# Redesigning a minibinder for a thioredoxin family protein

The target was a thioredoxin family protein from a Deltaproteobacteria bacterium.

Target sequence: MSKVIELNDDTFKTAIADAPLAFVDFYADWCGPCRLFSPVFSRVAEKHDDLRFFKIDGDLHAQSRADVTIDNLPFVAAYRNGAFIEGFSTTVEAGLESFIARMKAKNAK

Starting binder: GPGDFTEADHRALIRELAKLWREEFEEPLPEEVRSRVRVVAVGKVLKVTNGDLTMKFALPKPEEKEEAIEDIAEGLVDQHRAAREAAAQ

Predicted starting complex, target first:
């Protein structure tokens, strides 16, 4: 069963608000690097049972990007209680793990 | 305005980055890295670039500016460390 939940404009707001700390993989169908990153994001999500992981097509679901300017894909964004904190573009697992660790440290404050 | 990233803020960021870089990598901050760091406010975010790396931070309130600068510096160091680790494998 996939740990990563697919979202759309109708489900995005509620899903991220329900999690104290949520990570979202913003992708698009035309994005080759996004297809390579998707399994990386899923693999990392399986290691972090205590966190919520989502993905969404940012081109198709433009309302999901209301609080973030996204100009590079794939883009990973962290949300705390539904509010955008920080995000970055990556295809590297080590970079994603470092990001998660730093966001957990900020969230515990 | 409240979300502006001033020249003084940029100097503070470079100072913090240099400090964290020396601590993490036991070397001085490379001029190539120092010279490529850019921070601009775009809408509700600070967009931070360092050549190939792009990060975005929620726009800080004035009283949060120092913490935001520290967070940006930490993020830049963390991502560079991760890139070094990936290249070593």
């Amino acid at each position: 069963m996939s740990k990563v939940i697919e979202l759309n404009d109708d489900t995005f707001k509620t899903a991220i608000a329900d999690a104290p700390l949520a990570f979202v993989d913003f992708y698009a169908d035309w994005c080759g690097p996004c297809r390579l990153f998707s399994p990386v994001f899923s693999r990392v999500a399986e290691k972090h049972d205590d966190l919520r992981f989502f993905k969404i097509d940012g081109d198709l679901h433009a309302q999901s990007r209301a609080d973030v300017t996204i100009d590079n894909l794939p883009f990973v964004a962290a949300y705390r209680n539904g509010a955008f904190i920080e995000g970055f573009s990556t295809t590297v697992e080590a970079g994603l793990e470092s990001f998660i660790a730093r966001m957990k440290a900020k969230n515990a404050k | 305005g409240p979300g502006d990233f001033t020249e003084a803020d940029h100097r503070a960021l470079i100072r913090e980055l240099a400090k964290l870089w020396r601590e993490e990598f036991e070397e001085p901050l490379p001029e190539e890295v120092r010279s490529r760091v850019r921070v601009v406010a775009v809408g509700k975010v600070l967009k931070v670039t360092n050549g190939d790396l792009t990060m975005k931070f929620a726009l800080p309130k004035p009283e949060e500016k120092e913490e935001a600068i520290e967070d940006i510096a930490e993020g830049l160091v963390d991502q560079h460390r991760a890139a070094r680790e990936a290249a070593a494998q």

All structures and binding effects described here were computed, and none was measured.

## A58D/E74V/D78F

We began with three replacements. Ala58, on the binder's third strand, packed against target Phe84 and Ile85 and shared a backbone hydrogen bond with the latter. On the third helix, Glu74 grazed target Arg102, and Asp78 formed a salt bridge with it.

The combination was expected to lower affinity sharply, so the starting design remained the template, our best design so far. No reliable complex emerged. Putting charge against hydrophobic residues and removing acids near an arginine could both have hurt.

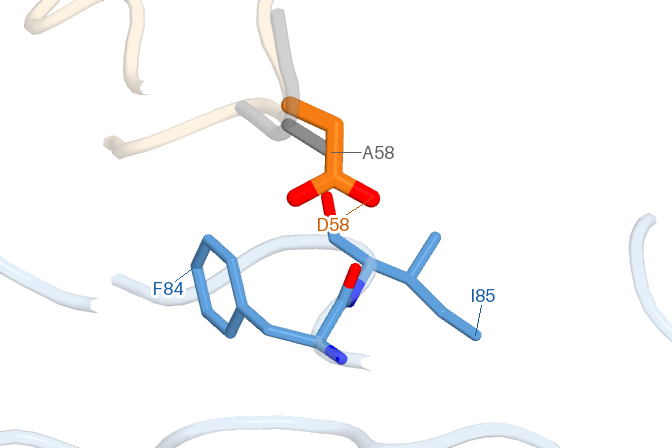
A58D near target Phe84 and Ile85, overlaid on the template's pose, with the old side chain gray, the new one orange and target residues blue. Dashes in these pictures mark polar contacts in a single prediction; the text counts only contacts that most of the models share.

## A82I

Farther along that helix, binder Ala82 rested on target Ala94. With isoleucine there, the template was outperformed in the prediction, and we carried A82I forward.

Ile82 reached both Ala94 and Gly95, whose small size probably left room for a larger hydrophobic group. Binder Asp78 also gained a hydrogen bond to target Ser98, while binder Gln79 lost one to the backbone of target Gly95.

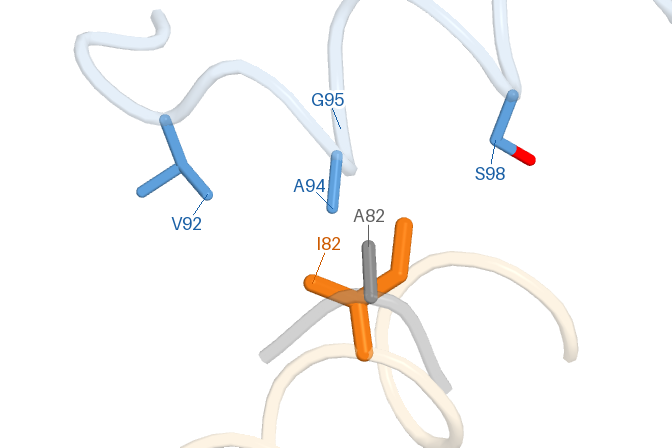
A82I beside target Val92, Ala94, Gly95 and Ser98.

## K44E

Lys44, in a binder loop, formed a salt bridge with target Asp67. In the K44E variant, predicted binding was weaker than in the template. The glutamate sat close to Asp67, presumably turning attraction into repulsion.

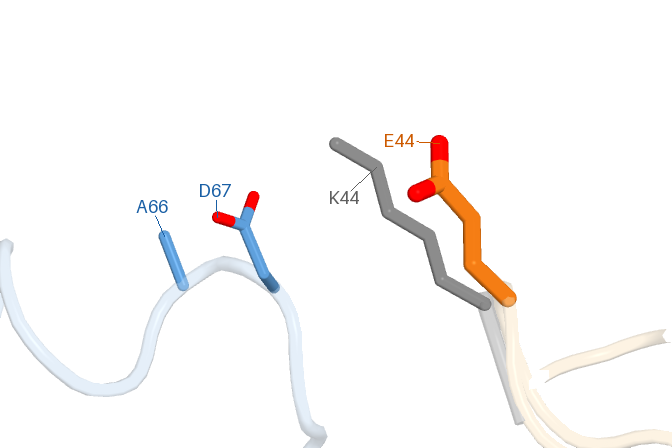
K44E beside target Ala66 and Asp67.

## K44R

The next round exchanged the same lysine, the partner of target Asp67, for arginine. K44R was predicted to roughly preserve affinity, and we kept the template. Arg44 made only glancing contact with Asp67, suggesting that avoiding a negative charge mattered more than keeping the salt bridge.

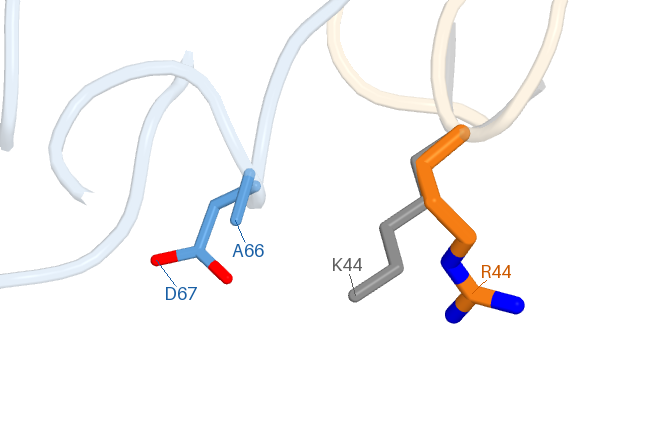
K44R beside target Ala66 and Asp67.

## D71I

Binder Asp71, on the third helix, lay against target Lys106 and formed a salt bridge with it. For D71I, modelled binding was far weaker than the template's. The complex could not be placed with confidence, perhaps because isoleucine offered the lysine no polar partner.

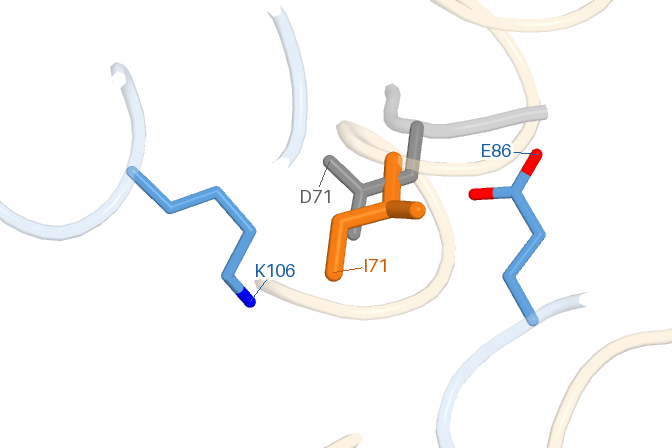
D71I with target Glu86 and Lys106.

## A58L

We returned to binder Ala58, tucked against target Phe84 and Ile85. Leucine there was expected to lower affinity greatly, and it gave no dependable pose. Since aspartate had also appeared in a poor variant, the likely limit was space: a larger side chain might keep the backbones from pairing.

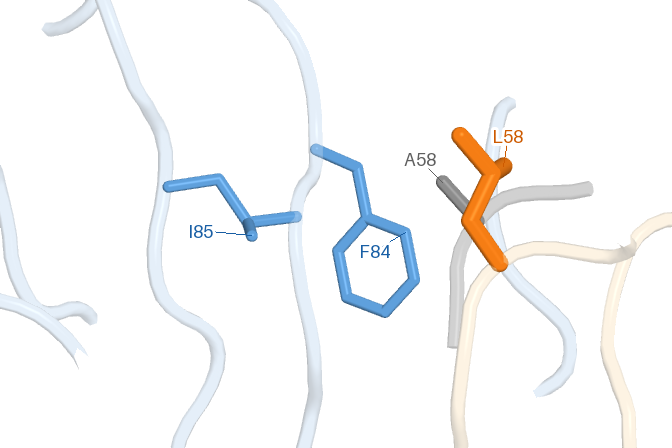
A58L beside target Phe84 and Ile85.

## D71S/D78Q/Q79S

This round altered the binder's third helix, where Asp71 paired with target Lys106, Asp78 engaged target Ser98 and Arg102, and Gln79 touched target Phe88.

Against this variant, the template was predicted to be much the better binder. No trustworthy pose was found. Removing both salt bridges was a plausible cause, though the three effects could not be separated.

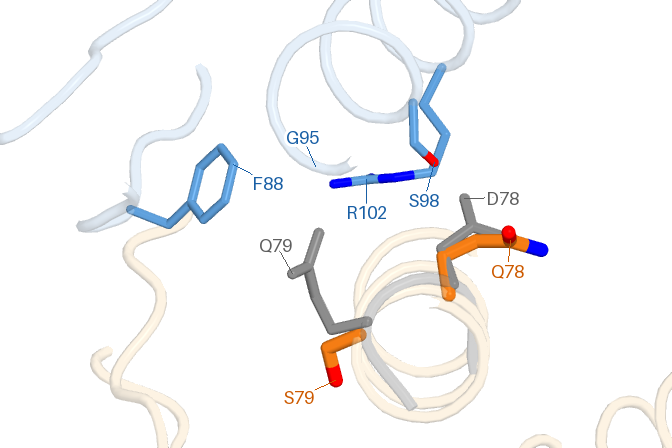
D78Q/Q79S overlaid on the template's pose, near target Phe88, Gly95, Ser98 and Arg102.

## K56Q

Lys56, on the binder's third strand, formed a salt bridge with the target's Asp71, touched its Phe75, and hydrogen-bonded to the backbones of its Thr69 and Gly87. In the K56Q variant, computed binding was stronger, and this became the template.

Gln56 gave up the salt bridge but kept both hydrogen bonds and packed against target Thr69, Phe75 and Phe84. Binder Lys47 also came to touch Thr69. A neutral amide probably suited these partly aromatic surroundings better than a charge.

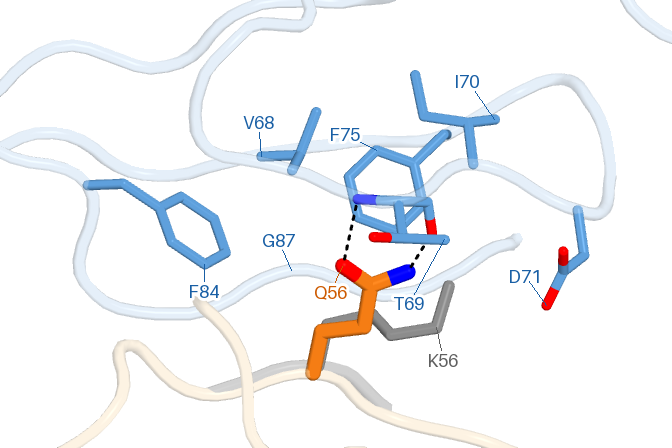
K56Q among target Thr69, Asp71, Phe75, Phe84 and Gly87.

## D78E/Q79E/I82N

Here binder Asp78 contacted target Ser98 and Arg102, Gln79 lay on target Phe88, and Ile82 covered target Ala94 and Gly95. The three replacements together were predicted to reduce affinity substantially.

Glu78 and Asn82 both hydrogen-bonded to Ser98, and Glu79 still touched Phe88. However, position 78 lost Arg102, position 82 lost its packing, and binder Lys47 left target Thr69. The added hydrogen bond apparently could not compensate.

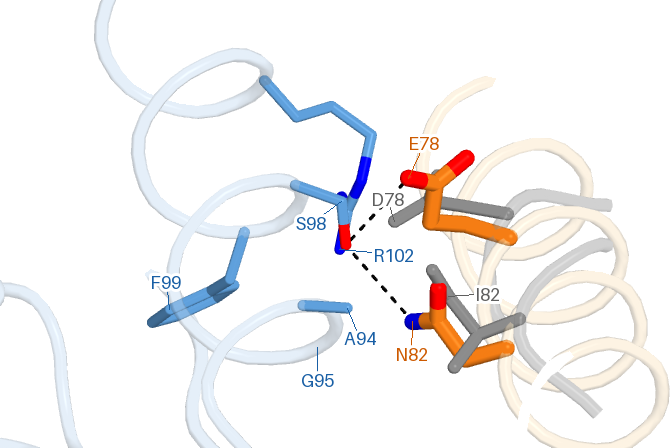
D78E/I82N facing target Ala94, Gly95, Ser98 and Arg102.

## M55Y/F57N/Q79M

Binder Met55 and Gln79 both leaned on target Phe88, while binder Phe57 lay against target Glu86. For this triple variant, predicted binding fell far below the template's.

Tyr55 touched Glu86 and Phe88, and Asn57 still reached Glu86, but Met79 had no lasting partner, and binder Lys47 again left target Thr69. These modest shifts did not readily explain so large a drop.

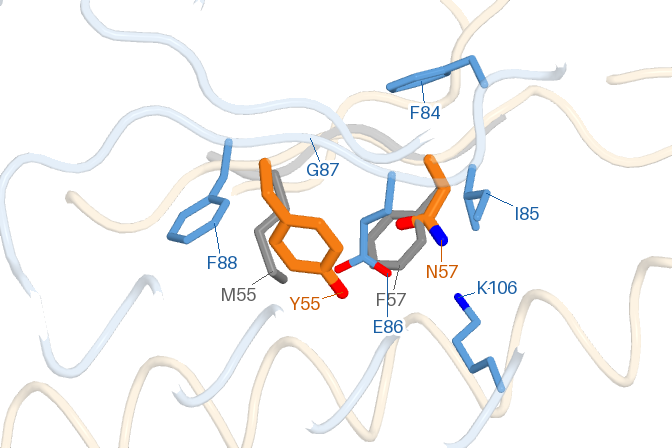
M55Y/F57N along target Phe84 to Phe88.

## T54V/E67Q/G75L

Thr54, on the binder's third strand, only brushed target Phe88 and Ser89. On the third helix, Glu67 had no stable target contact, and Gly75 skimmed target Arg102. The combination was expected to raise affinity, and all three replacements entered the template.

Val54 packed against target Asn72 and made a backbone hydrogen bond with Ser89. Leu75 reached Phe88 and Arg102, while Gln67 stayed uninvolved. Better strand pairing and a filled gap were plausible reasons, but no replacement was tested alone.

The neighbors shifted too. Binder Glu74 took over the Arg102 salt bridge from Asp78, and Gln79 regained its bond to target Gly95. Binder Asp71 neared the like-charged target Glu86 and lost its packing on target Lys106, though their salt bridge held. Binder Lys47 left target Thr69.

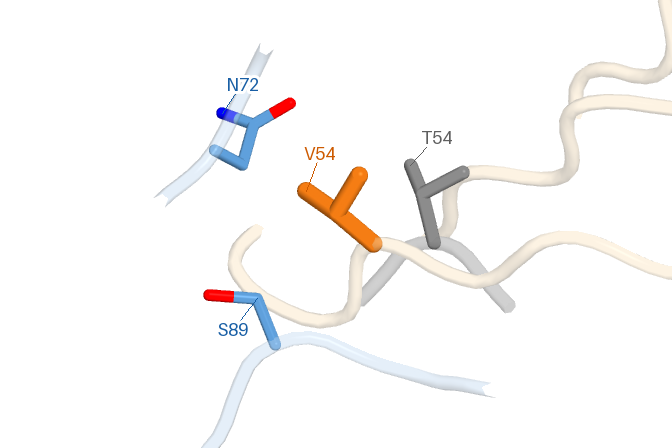
T54V beside target Asn72 and Ser89.

## V45Y/M55Y/D71Y

Three binder residues became tyrosine: Val45, on the second strand against target Phe84; Met55, against target Phe88; and Asp71, paired with target Lys106 near Glu86. In the prediction, the template remained by far the better binder.

Tyr45 touched target Asp67 instead of Phe84, Tyr55 kept Phe88, and Tyr71 hydrogen-bonded to Glu86 and lay against Lys106 without a salt bridge. Binder Ala58 lost its packing and backbone bond, suggesting that the added bulk had pried that end of the strand away.

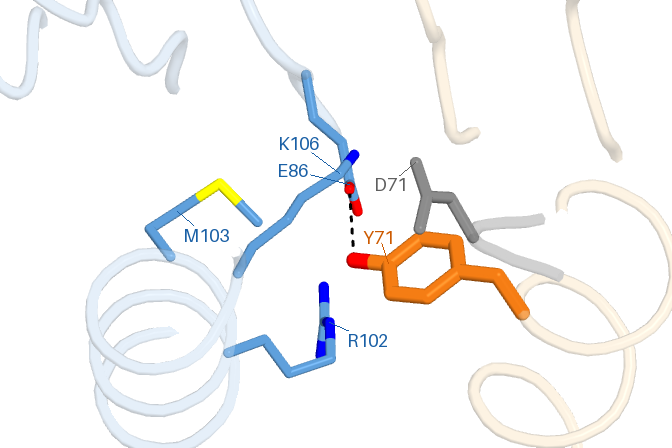
D71Y among target Glu86, Arg102, Met103 and Lys106.

## K47E/M55V/L75S

Lys47, on the binder's second strand, formed a salt bridge with the target's Asp71. Binder Met55 and Leu75 shared target Phe88, and Leu75 also touched target Arg102. In this variant, modelled binding was weaker than in the template.

Glu47 now faced a like charge. Val55 touched target Glu86 and Phe88, while Ser75 traded its packing for a hydrogen bond to Glu86. Binder Val54 lost its contacts, although binder Asp78 recovered its salt bridge. Repulsion and lost packing probably outweighed the gains.

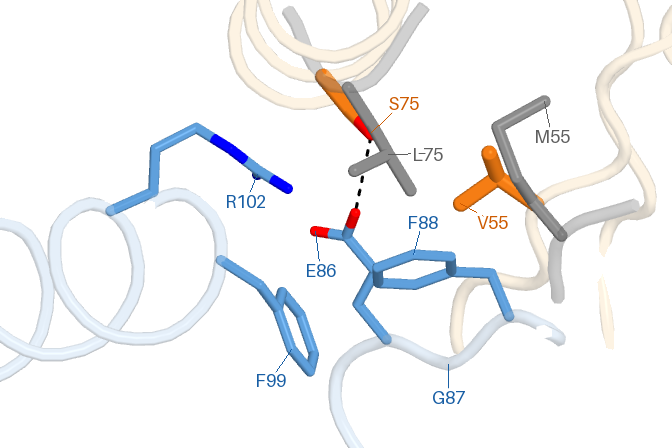
L75S/M55V near target Glu86, Phe88, Phe99 and Arg102.

## R22E

Arg22, on the binder's first helix, had no persistent contact with the target. R22E was predicted to leave affinity about the same, and we did not adopt it. Glu22 made no contact either, which probably explained why the charge reversal was tolerated.

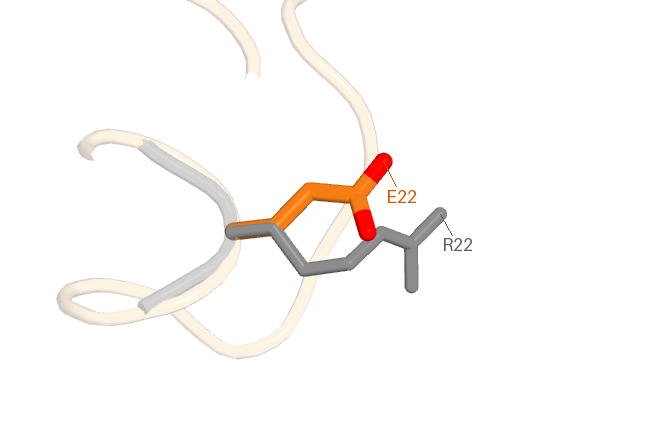
R22E, with no target residue close enough to draw.

## Q56E/F57L/D78E

Binder Gln56 bonded to the backbones of target Thr69 and Gly87 and packed against target Phe75 and Phe84. Binder Phe57 touched target Glu86, and Asp78 met target Ser98 and Arg102. For this combination, computed binding was much weaker than the template's.

No credible pose resulted. Glu56 may have been unwelcome among aromatic rings and near the target's Asp71, but the other two replacements had also appeared in poor variants.

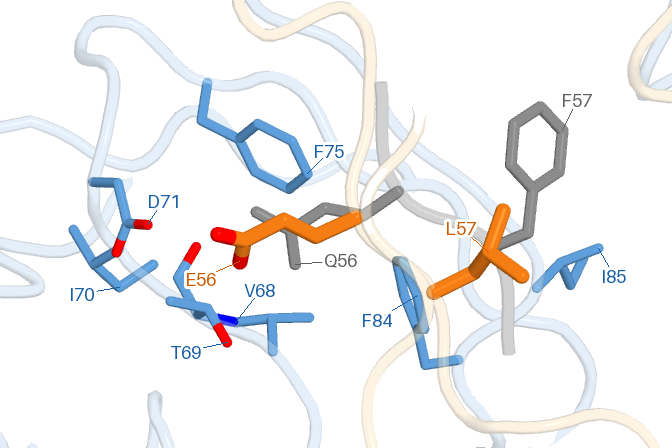
Q56E/F57L overlaid on the template's pose, near target Thr69, Asp71, Phe75 and Phe84.

## E26G

Glu26 sat in a binder loop with no sustained target contact. E26G was expected to lower affinity markedly.

Gly26 made no contact either, yet binder Glu74 lost its salt bridge to target Arg102, and binder Gln79 its bond to target Gly95. Glycine might have loosened the fold, but the contacts did not establish a cause.

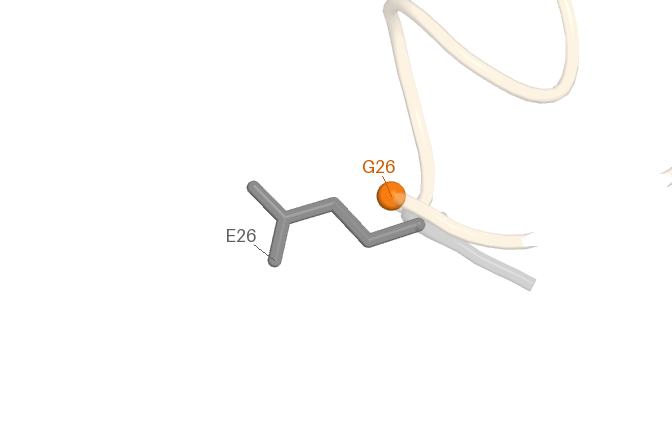
E26G, with no target residue within drawing range.

## A41R

Ala41, on the binder's first strand, had no regular partner on the target. Set against A41R, the template was predicted to bind far better.

Arg41 also stayed clear of the target. Binder Asp71 gained packing on target Lys106, but binder Glu74 lost its salt bridges to target Arg102 and Lys106, and binder Asp78 its packing on Arg102. The effect seemed indirect, perhaps a disturbance of the fold.

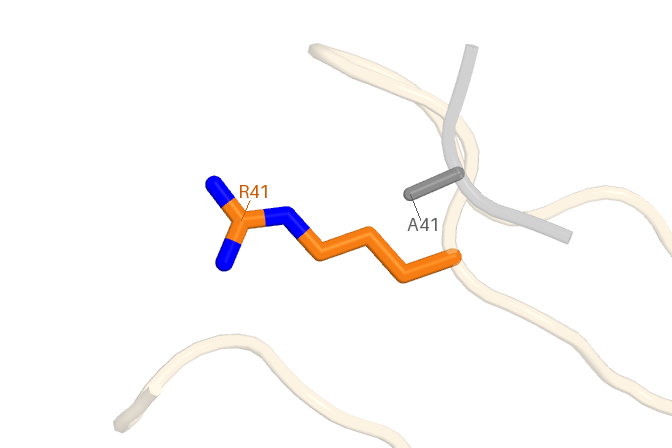
A41R, with no target residue near enough to show.

## What the predictions favored

The best design carried T54V/K56Q/E67Q/G75L/A82I. It was predicted to bind far better than the starting design, with a confidently modelled interface.

Final binder: GPGDFTEADHRALIRELAKLWREEFEEPLPEEVRSRVRVVAVGKVLKVTNGDLVMQFALPKPEEKEQAIEDIAELLVDQHRIAREAAAQ

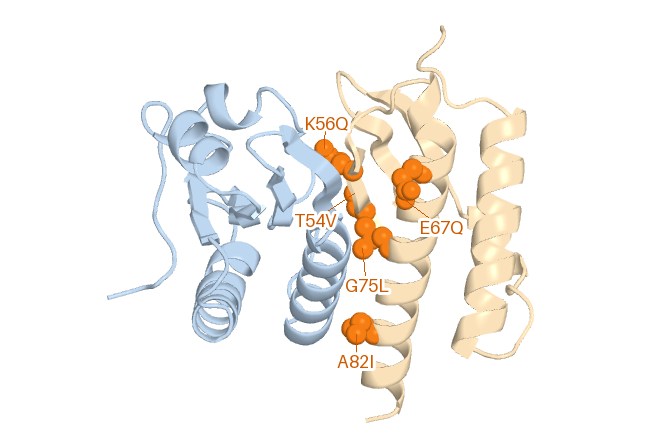
The final complex, with the target pale blue, the binder pale orange and the changed side chains as orange spheres.

The predictions favored a binder strand paired with target Ile85, Gly87 and Ser89. It worked best with a small alanine at binder position 58, a neutral glutamine at 56, and hydrophobic residues such as Val54, Met55 and Phe57, with Val45 alongside. Facing the target's Asp67 and Asp71, binder positions 44 and 47 did best with positive side chains.

On the binder's helix, the predictions favored acids at 71, 74 and 78, facing target Lys106, Arg102 and Ser98. They also favored isoleucine at 82 over target Ala94 and Gly95, with Leu75 and Gln79 against target Phe88. Evidence for several of these preferences came only from combined replacements.

The things to avoid were bulk at binder position 58, acids opposite the target's aspartates, loss of the helix's acids, and trading hydrophobic packing for polar contacts. Even away from the interface, glycine at binder position 26 and arginine at 41 carried large predicted costs.